An arginine on a loop was the most distinctive residue of this site, with a run of glycine, glutamine and serine beside it and a helical tyrosine nearby. The target was an N-acetyltransferase from Eubacteriales, and the binder an 84-residue miniprotein. Every structure and binding outcome here came from computation rather than measurement.

Target: MEWNVEENRLYSQEENGELIAEATFERKENGDININHVYVNPKMRGQSLADKTMKAMVDYLREEGCKATATCTYADSWFDKNKELCKDILSKYKEM

Starting binder: MIEIEIAIDNKFKDFEVDGNIFDAAEALIKEAKELASDKYSNIDFMDENNIEPSYSKDGRDYFEFSGIDKDTGEPVLLGRIKLR

That arginine was R45, and the tyrosine Y74. In each round, a script mutated the binder and the result was compared with the current lead, initially the starting design.

## Round 1: P53Y and S66D

The binder's P53 rested against the target's V38 and Y74, while S66 grazed R45 and G46. Checked in silico, P53Y with S66D looked like a large downgrade. No reliable pose emerged. Tyrosine may have been too bulky for proline's niche, though the pairing left that uncertain.

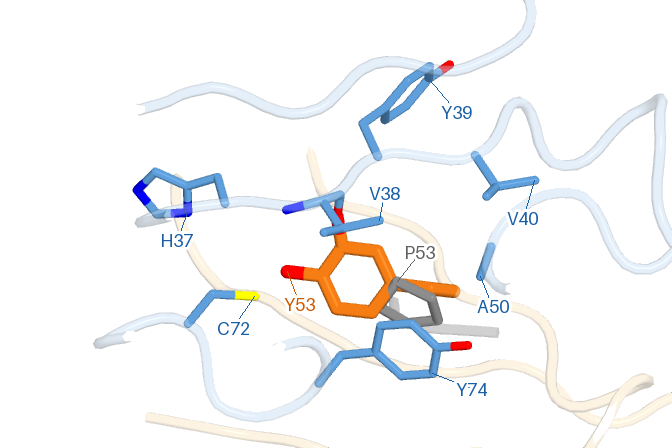
P53Y near the target's V38 and Y74, with the old side chain gray, the new one orange and target residues blue. Here and below, any dashes link polar atoms that lie close in one sampled model; a bond that most other predictions lack is treated as absent in the text.

## Round 2: F63L

F63L replaced a strand phenylalanine lying against the target's T73 and Y74. The mutant was predicted to bind less avidly than the current lead. Leucine kept only Y74, and the binder's I21 lost its own contact with that tyrosine. Leucine probably fitted this surface less well than the flat ring.

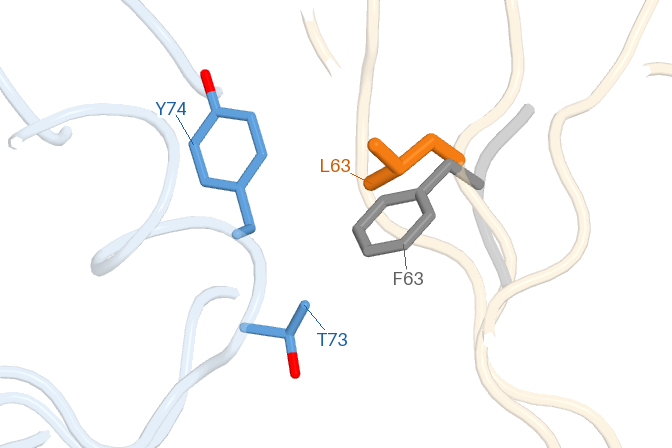
F63L beside the target's T73 and Y74.

## Round 3: E64D

E64D shortened a glutamate that formed a salt bridge with the target's R45. With it in place, modelled binding was far worse. The bridge survived, but the binder's N50 lost a hydrogen bond to the target's G46 backbone, and Y55 stopped resting on the target's H37. Holding the charge on a shorter arm may have pulled the interface out of alignment.

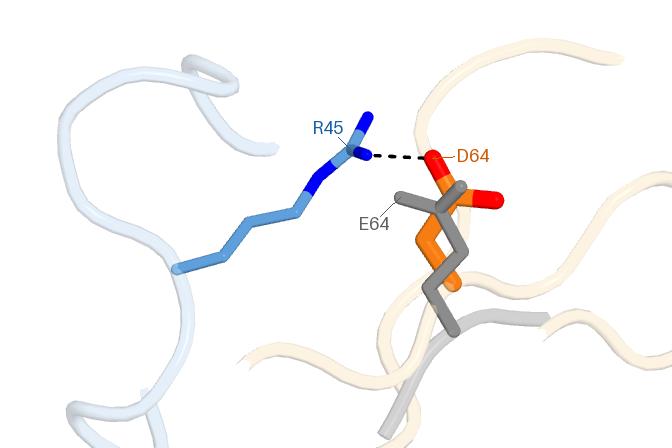
E64D beside the target's R45.

## Round 4: I51T and E64D

I51T changed a loop residue that brushed the target's A50 and Y74, and E64D again shortened R45's partner. Predicted binding went sharply downward, with no dependable pose. Since E64D had done badly alone, threonine's share was unclear.

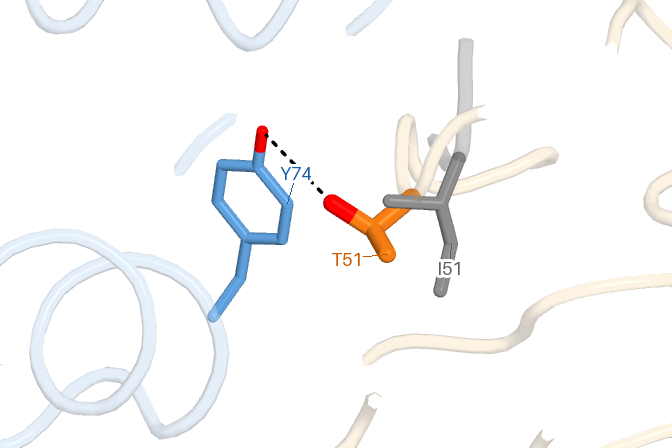
I51T near the target's Y74.

## Round 5: N50H and E52W

The binder's N50 hydrogen-bonded to the target's G46 and S48, while E52 lay against V40 and R45 and bonded to the L49 backbone. In silico, N50H with E52W was a major step down. The model found no convincing complex. Rings probably suited this close polar network poorly, but either could have been responsible.

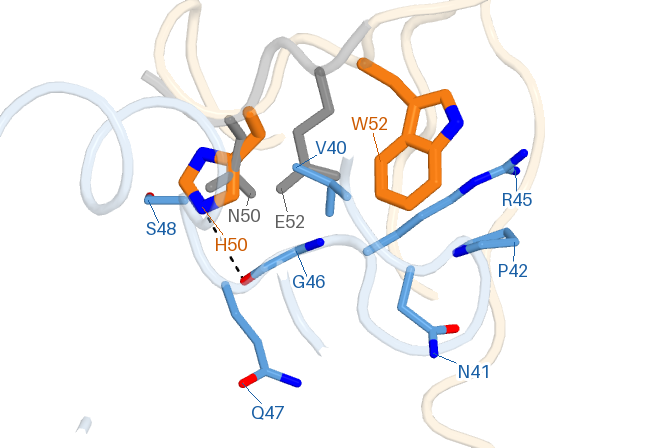
N50H and E52W by the target's V40, R45, G46 and S48.

## Round 6: F63W

F63W enlarged the ring touching the target's T73 and Y74. This mutant was expected to bind more weakly than the current lead. Tryptophan kept T73 but gave up Y74, and the binder's L83 lost T73, despite new hydrogen bonds elsewhere. With smaller and larger replacements both falling short, shape seemed to matter more than bulk.

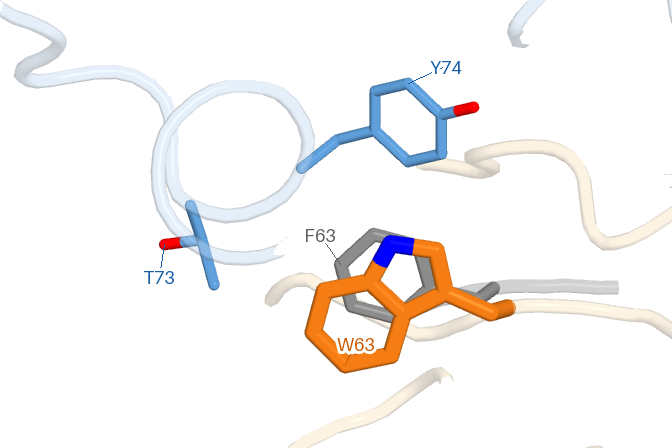
F63W beside the target's T73 and Y74.

## Round 7: M46G and S66D

M46G removed a loop side chain that skimmed the target's G46, and S66D changed the serine grazing R45 and G46. With both in place, the target was engaged better in the model, and this became the current lead. The new glycine made no lasting contact, while D66 settled against R45. An acid near arginine could have helped, as could a freer loop. S66D's presence here also pointed toward P53Y as the trouble in round 1.

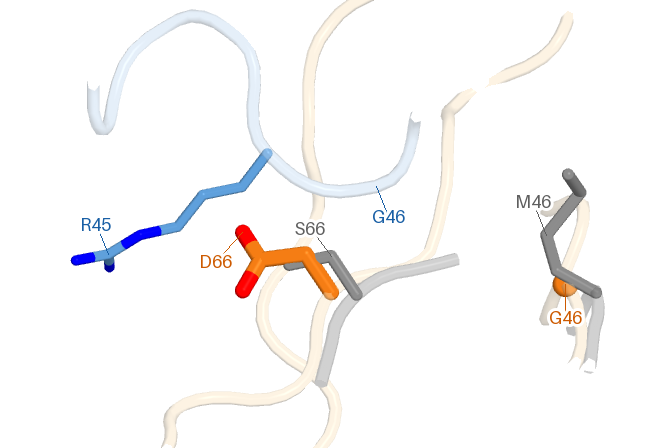
S66D and M46G near the target's R45 and G46.

## Round 8: I51V and E64A

I51V trimmed the residue brushing the target's A50 and Y74, and E64A removed the glutamate bridged to R45. The predicted direction was upward, and both mutations were carried forward. V51 stayed a light contact, A64 still touched R45, and the binder's D61 drew against the target's T73. With D66 nearby, another acid may have been a burden, though this round could not separate the mutations.

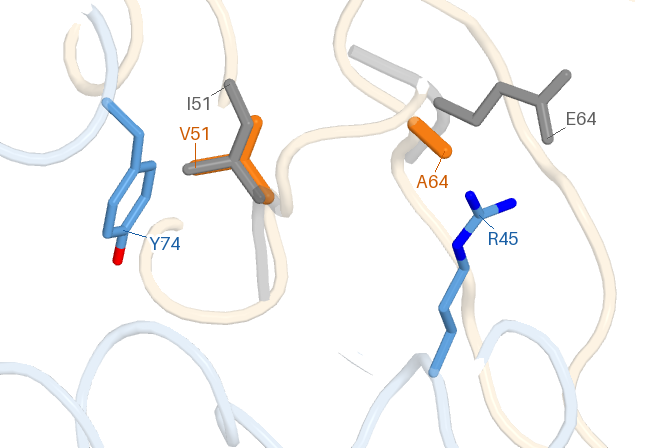
E64A and I51V near the target's R45 and Y74.

## Round 9: E52F and P53L

The binder's E52 touched the target's V40, R45 and A50 and bonded to the L49 backbone, while P53 met V38 and Y74. Checked computationally, E52F with P53L looked much worse, and no trustworthy pose remained. Phenylalanine could not supply glutamate's polar chemistry, and leucine lacked proline's compact rigidity, so either might explain it.

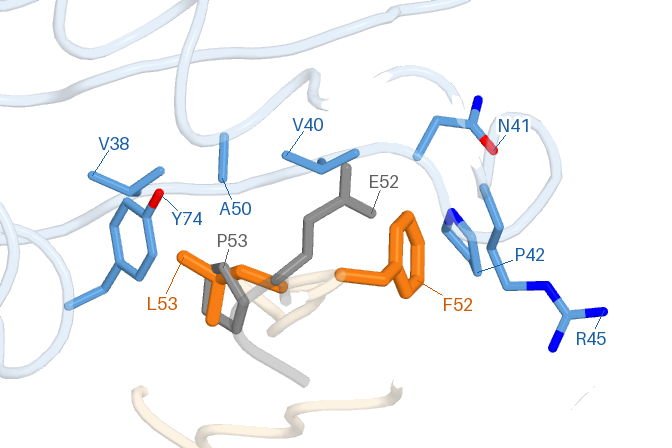
E52F and P53L near the target's V38, V40, R45 and Y74.

## Round 10: I6T and N50D

I6T changed a residue with no regular target contact, and N50D the asparagine bonded to the target's G46 and S48. The mutant was predicted to bind less tightly than the current lead. D50 held S48 but lost the G46 backbone bond, plausibly because aspartate cannot donate hydrogen bonds. I6T might also have disturbed the fold.

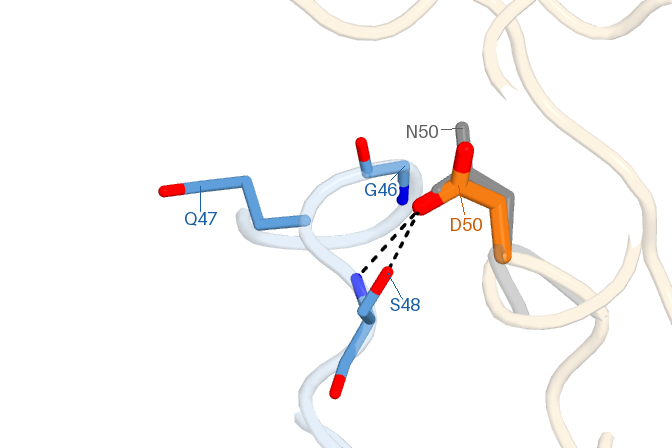
N50D beside the target's G46, Q47 and S48.

## Round 11: I21L and D66E

I21L altered a helix residue against the target's Y74 and S77, and D66E lengthened the acid beside R45. With these in place, modelled engagement was worse. L21 kept its partners and E66 gained a salt bridge to R45, but the binder's P75 lost R45 and L83 lost T73. The bridge may have cost surrounding fit, though neither mutation was tested alone.

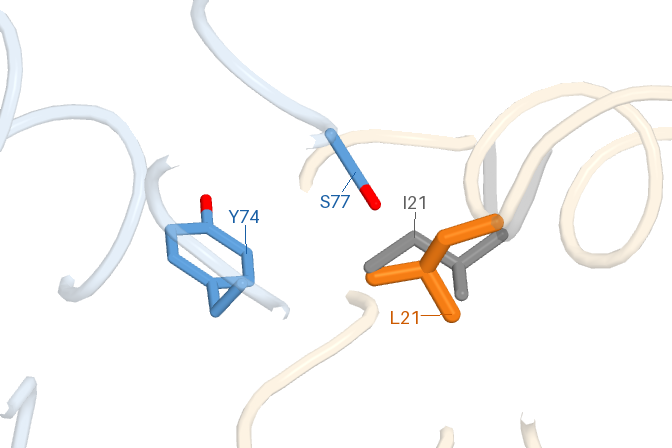
I21L beside the target's Y74 and S77.

## Round 12: P53A

P53A pared down the proline nestled against the target's V38 and Y74. Computed binding moved downward. Alanine only brushed V38 and Y39, and the binder's S54 and D61 lost hydrogen bonds to the target's R45 and T73. Proline apparently both filled the niche and positioned its neighbours.

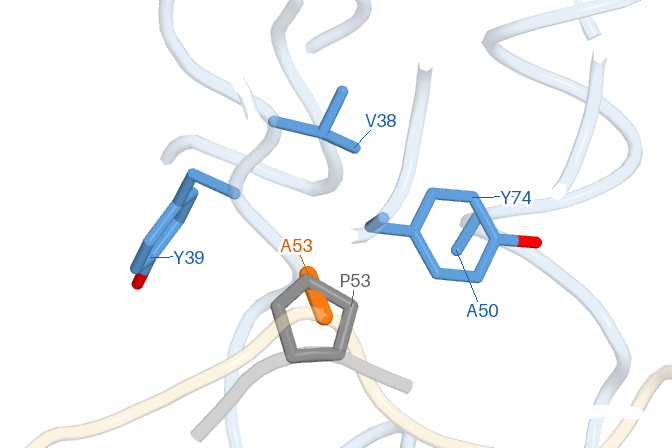
P53A near the target's V38, Y39 and Y74.

## Round 13: D66L and G67R

D66L removed the acid against the target's R45, and G67R replaced a glycine skimming G46. In silico, the pair was a steep downgrade. L66 still touched R45 and R67 bonded to the G46 backbone, but the binder's N50 lost G46. The new arginine may have displaced it, and the more positive surface may have suited R45 poorly.

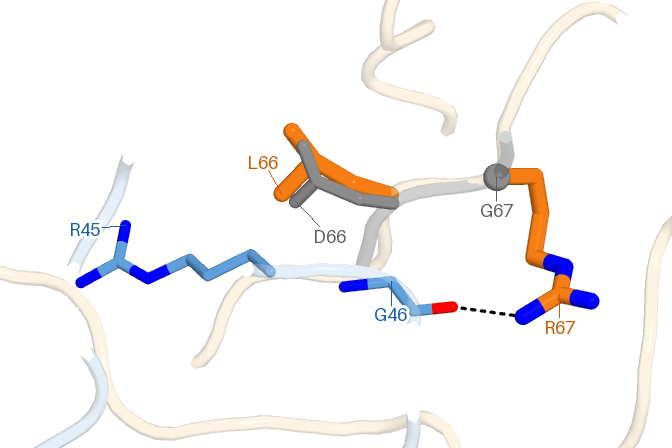
D66L and G67R beside the target's R45 and G46.

## Round 14: K13Y

K13Y changed a strand lysine that had no persistent contact with the target. The mutant was expected to bind more avidly, and it became the current lead. Tyrosine stayed clear of the target too, so the contacts did not explain the gain.

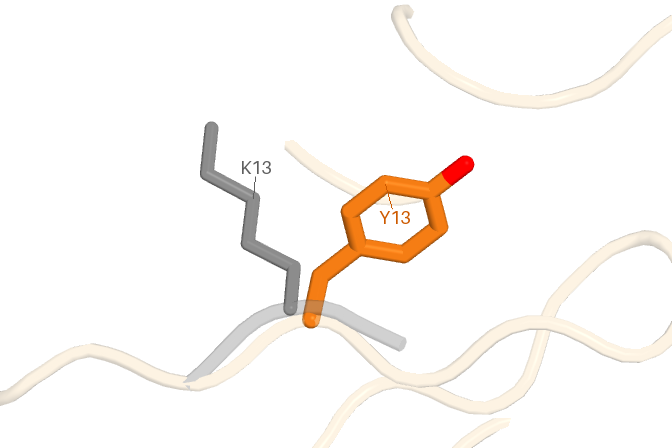
K13Y, with no target residue close enough to draw.

## Round 15: F63Y and P75A

F63Y added a hydroxyl to the ring against the target's Y74, and P75A replaced a proline touching K43 and R45. With both, the target was predicted to be engaged far worse. The pose shifted: Y63 lost steady contact, A75 moved to the target's V38 and Y74, and the binder's N50 left G46. Either residue might have been holding the original orientation.

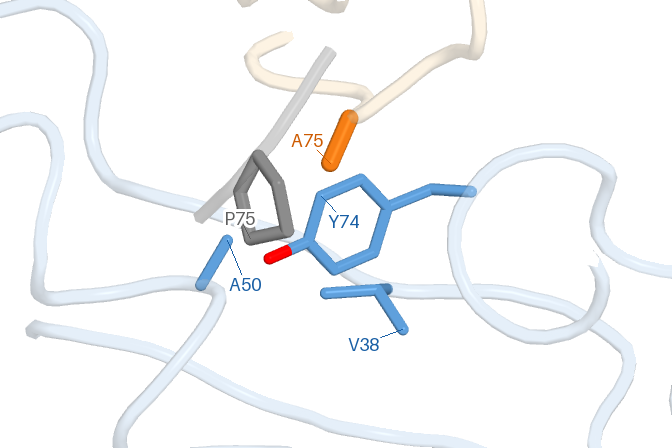
P75A near the target's V38, A50 and Y74, with the old binder laid onto the new pose.

## Round 16: S54E and I68V

S54E replaced a serine hydrogen-bonded to the target's R45, and I68V trimmed a residue against G46. Predicted binding stayed about level, and the current lead was kept. E54 formed a salt bridge with R45 and V68 still met G46, so the new contacts seemed a roughly even trade.

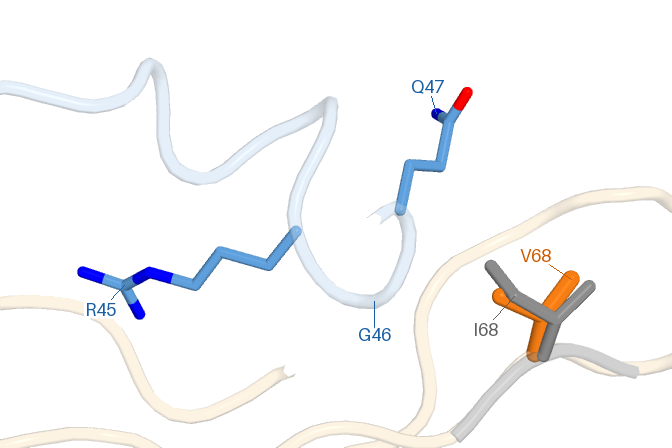
I68V beside the target's R45, G46 and Q47.

## Round 17: E48L and N50S

E48L removed a salt bridge to the target's K81, and N50S shortened the asparagine bonded to G46 and S48. Checked in silico, this looked like a large loss. L48 touched K81 without pairing charges, and S50 only grazed the target's loop. Both lost polar bonds probably mattered, in unknown proportion.

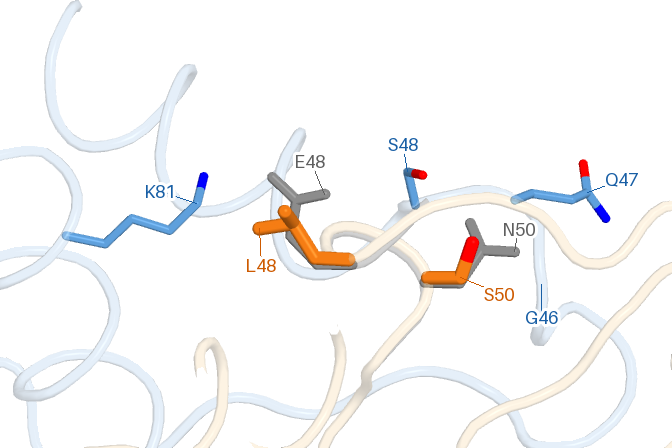
N50S and E48L near the target's G46, S48 and K81.

## Round 18: A64E

A64E put glutamate back where alanine touched the target's R45. The mutant was predicted to bind less avidly than the current lead, even though the salt bridge returned. This isolated alanine as the better residue in this background. Perhaps acids at 64 and 66 repelled each other, or the bridge did not repay the cost of shedding water.

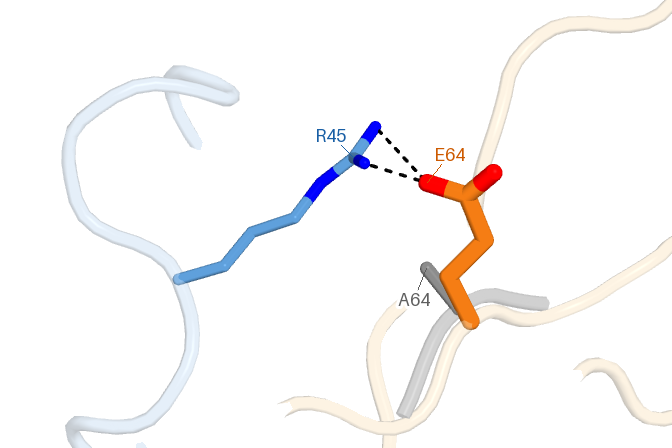
A64E beside the target's R45.

## What the predictions favored

The best design came from round 14 and carried K13Y, M46G, I51V, E64A and S66D. Its modelled interface was confident, and it was predicted to bind far better than the start.

Final binder: MIEIEIAIDNKFYDFEVDGNIFDAAEALIKEAKELASDKYSNIDFGDENNVEPSYSKDGRDYFAFDGIDKDTGEPVLLGRIKLR

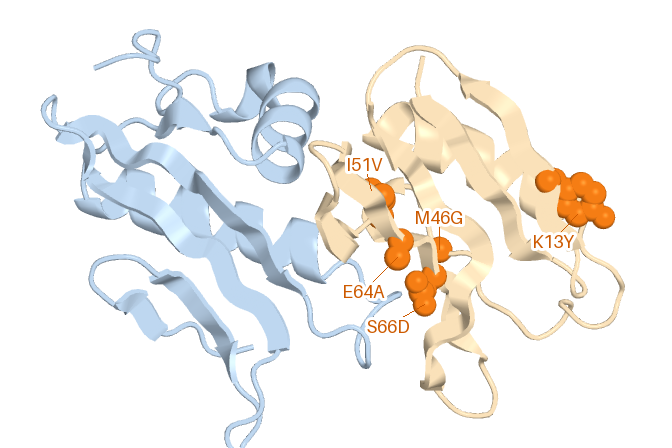
The whole final complex, with the target pale blue, the binder pale orange and side chains that differ from the start as orange spheres.

Around the target's Y74, the predictions favored closely fitted nonpolar side chains: proline at binder position 53 and phenylalanine at 63, each better than its single replacements. The binder's I21 and F22 covered the same helix, and E48 paired with the target's K81.

Along the target's loop, they favored the binder's N50, an amide able to donate and accept hydrogen bonds, and E52, although that glutamate was only changed in pairs. Beside R45, the best arrangement had a small uncharged residue at binder position 64 and a short acid at 66.

The things to avoid were bulky residues at binder positions 50, 52 and 53, resizing the ring at 63, and adding salt bridges for their own sake. No design that gained one with R45 was predicted to bind better.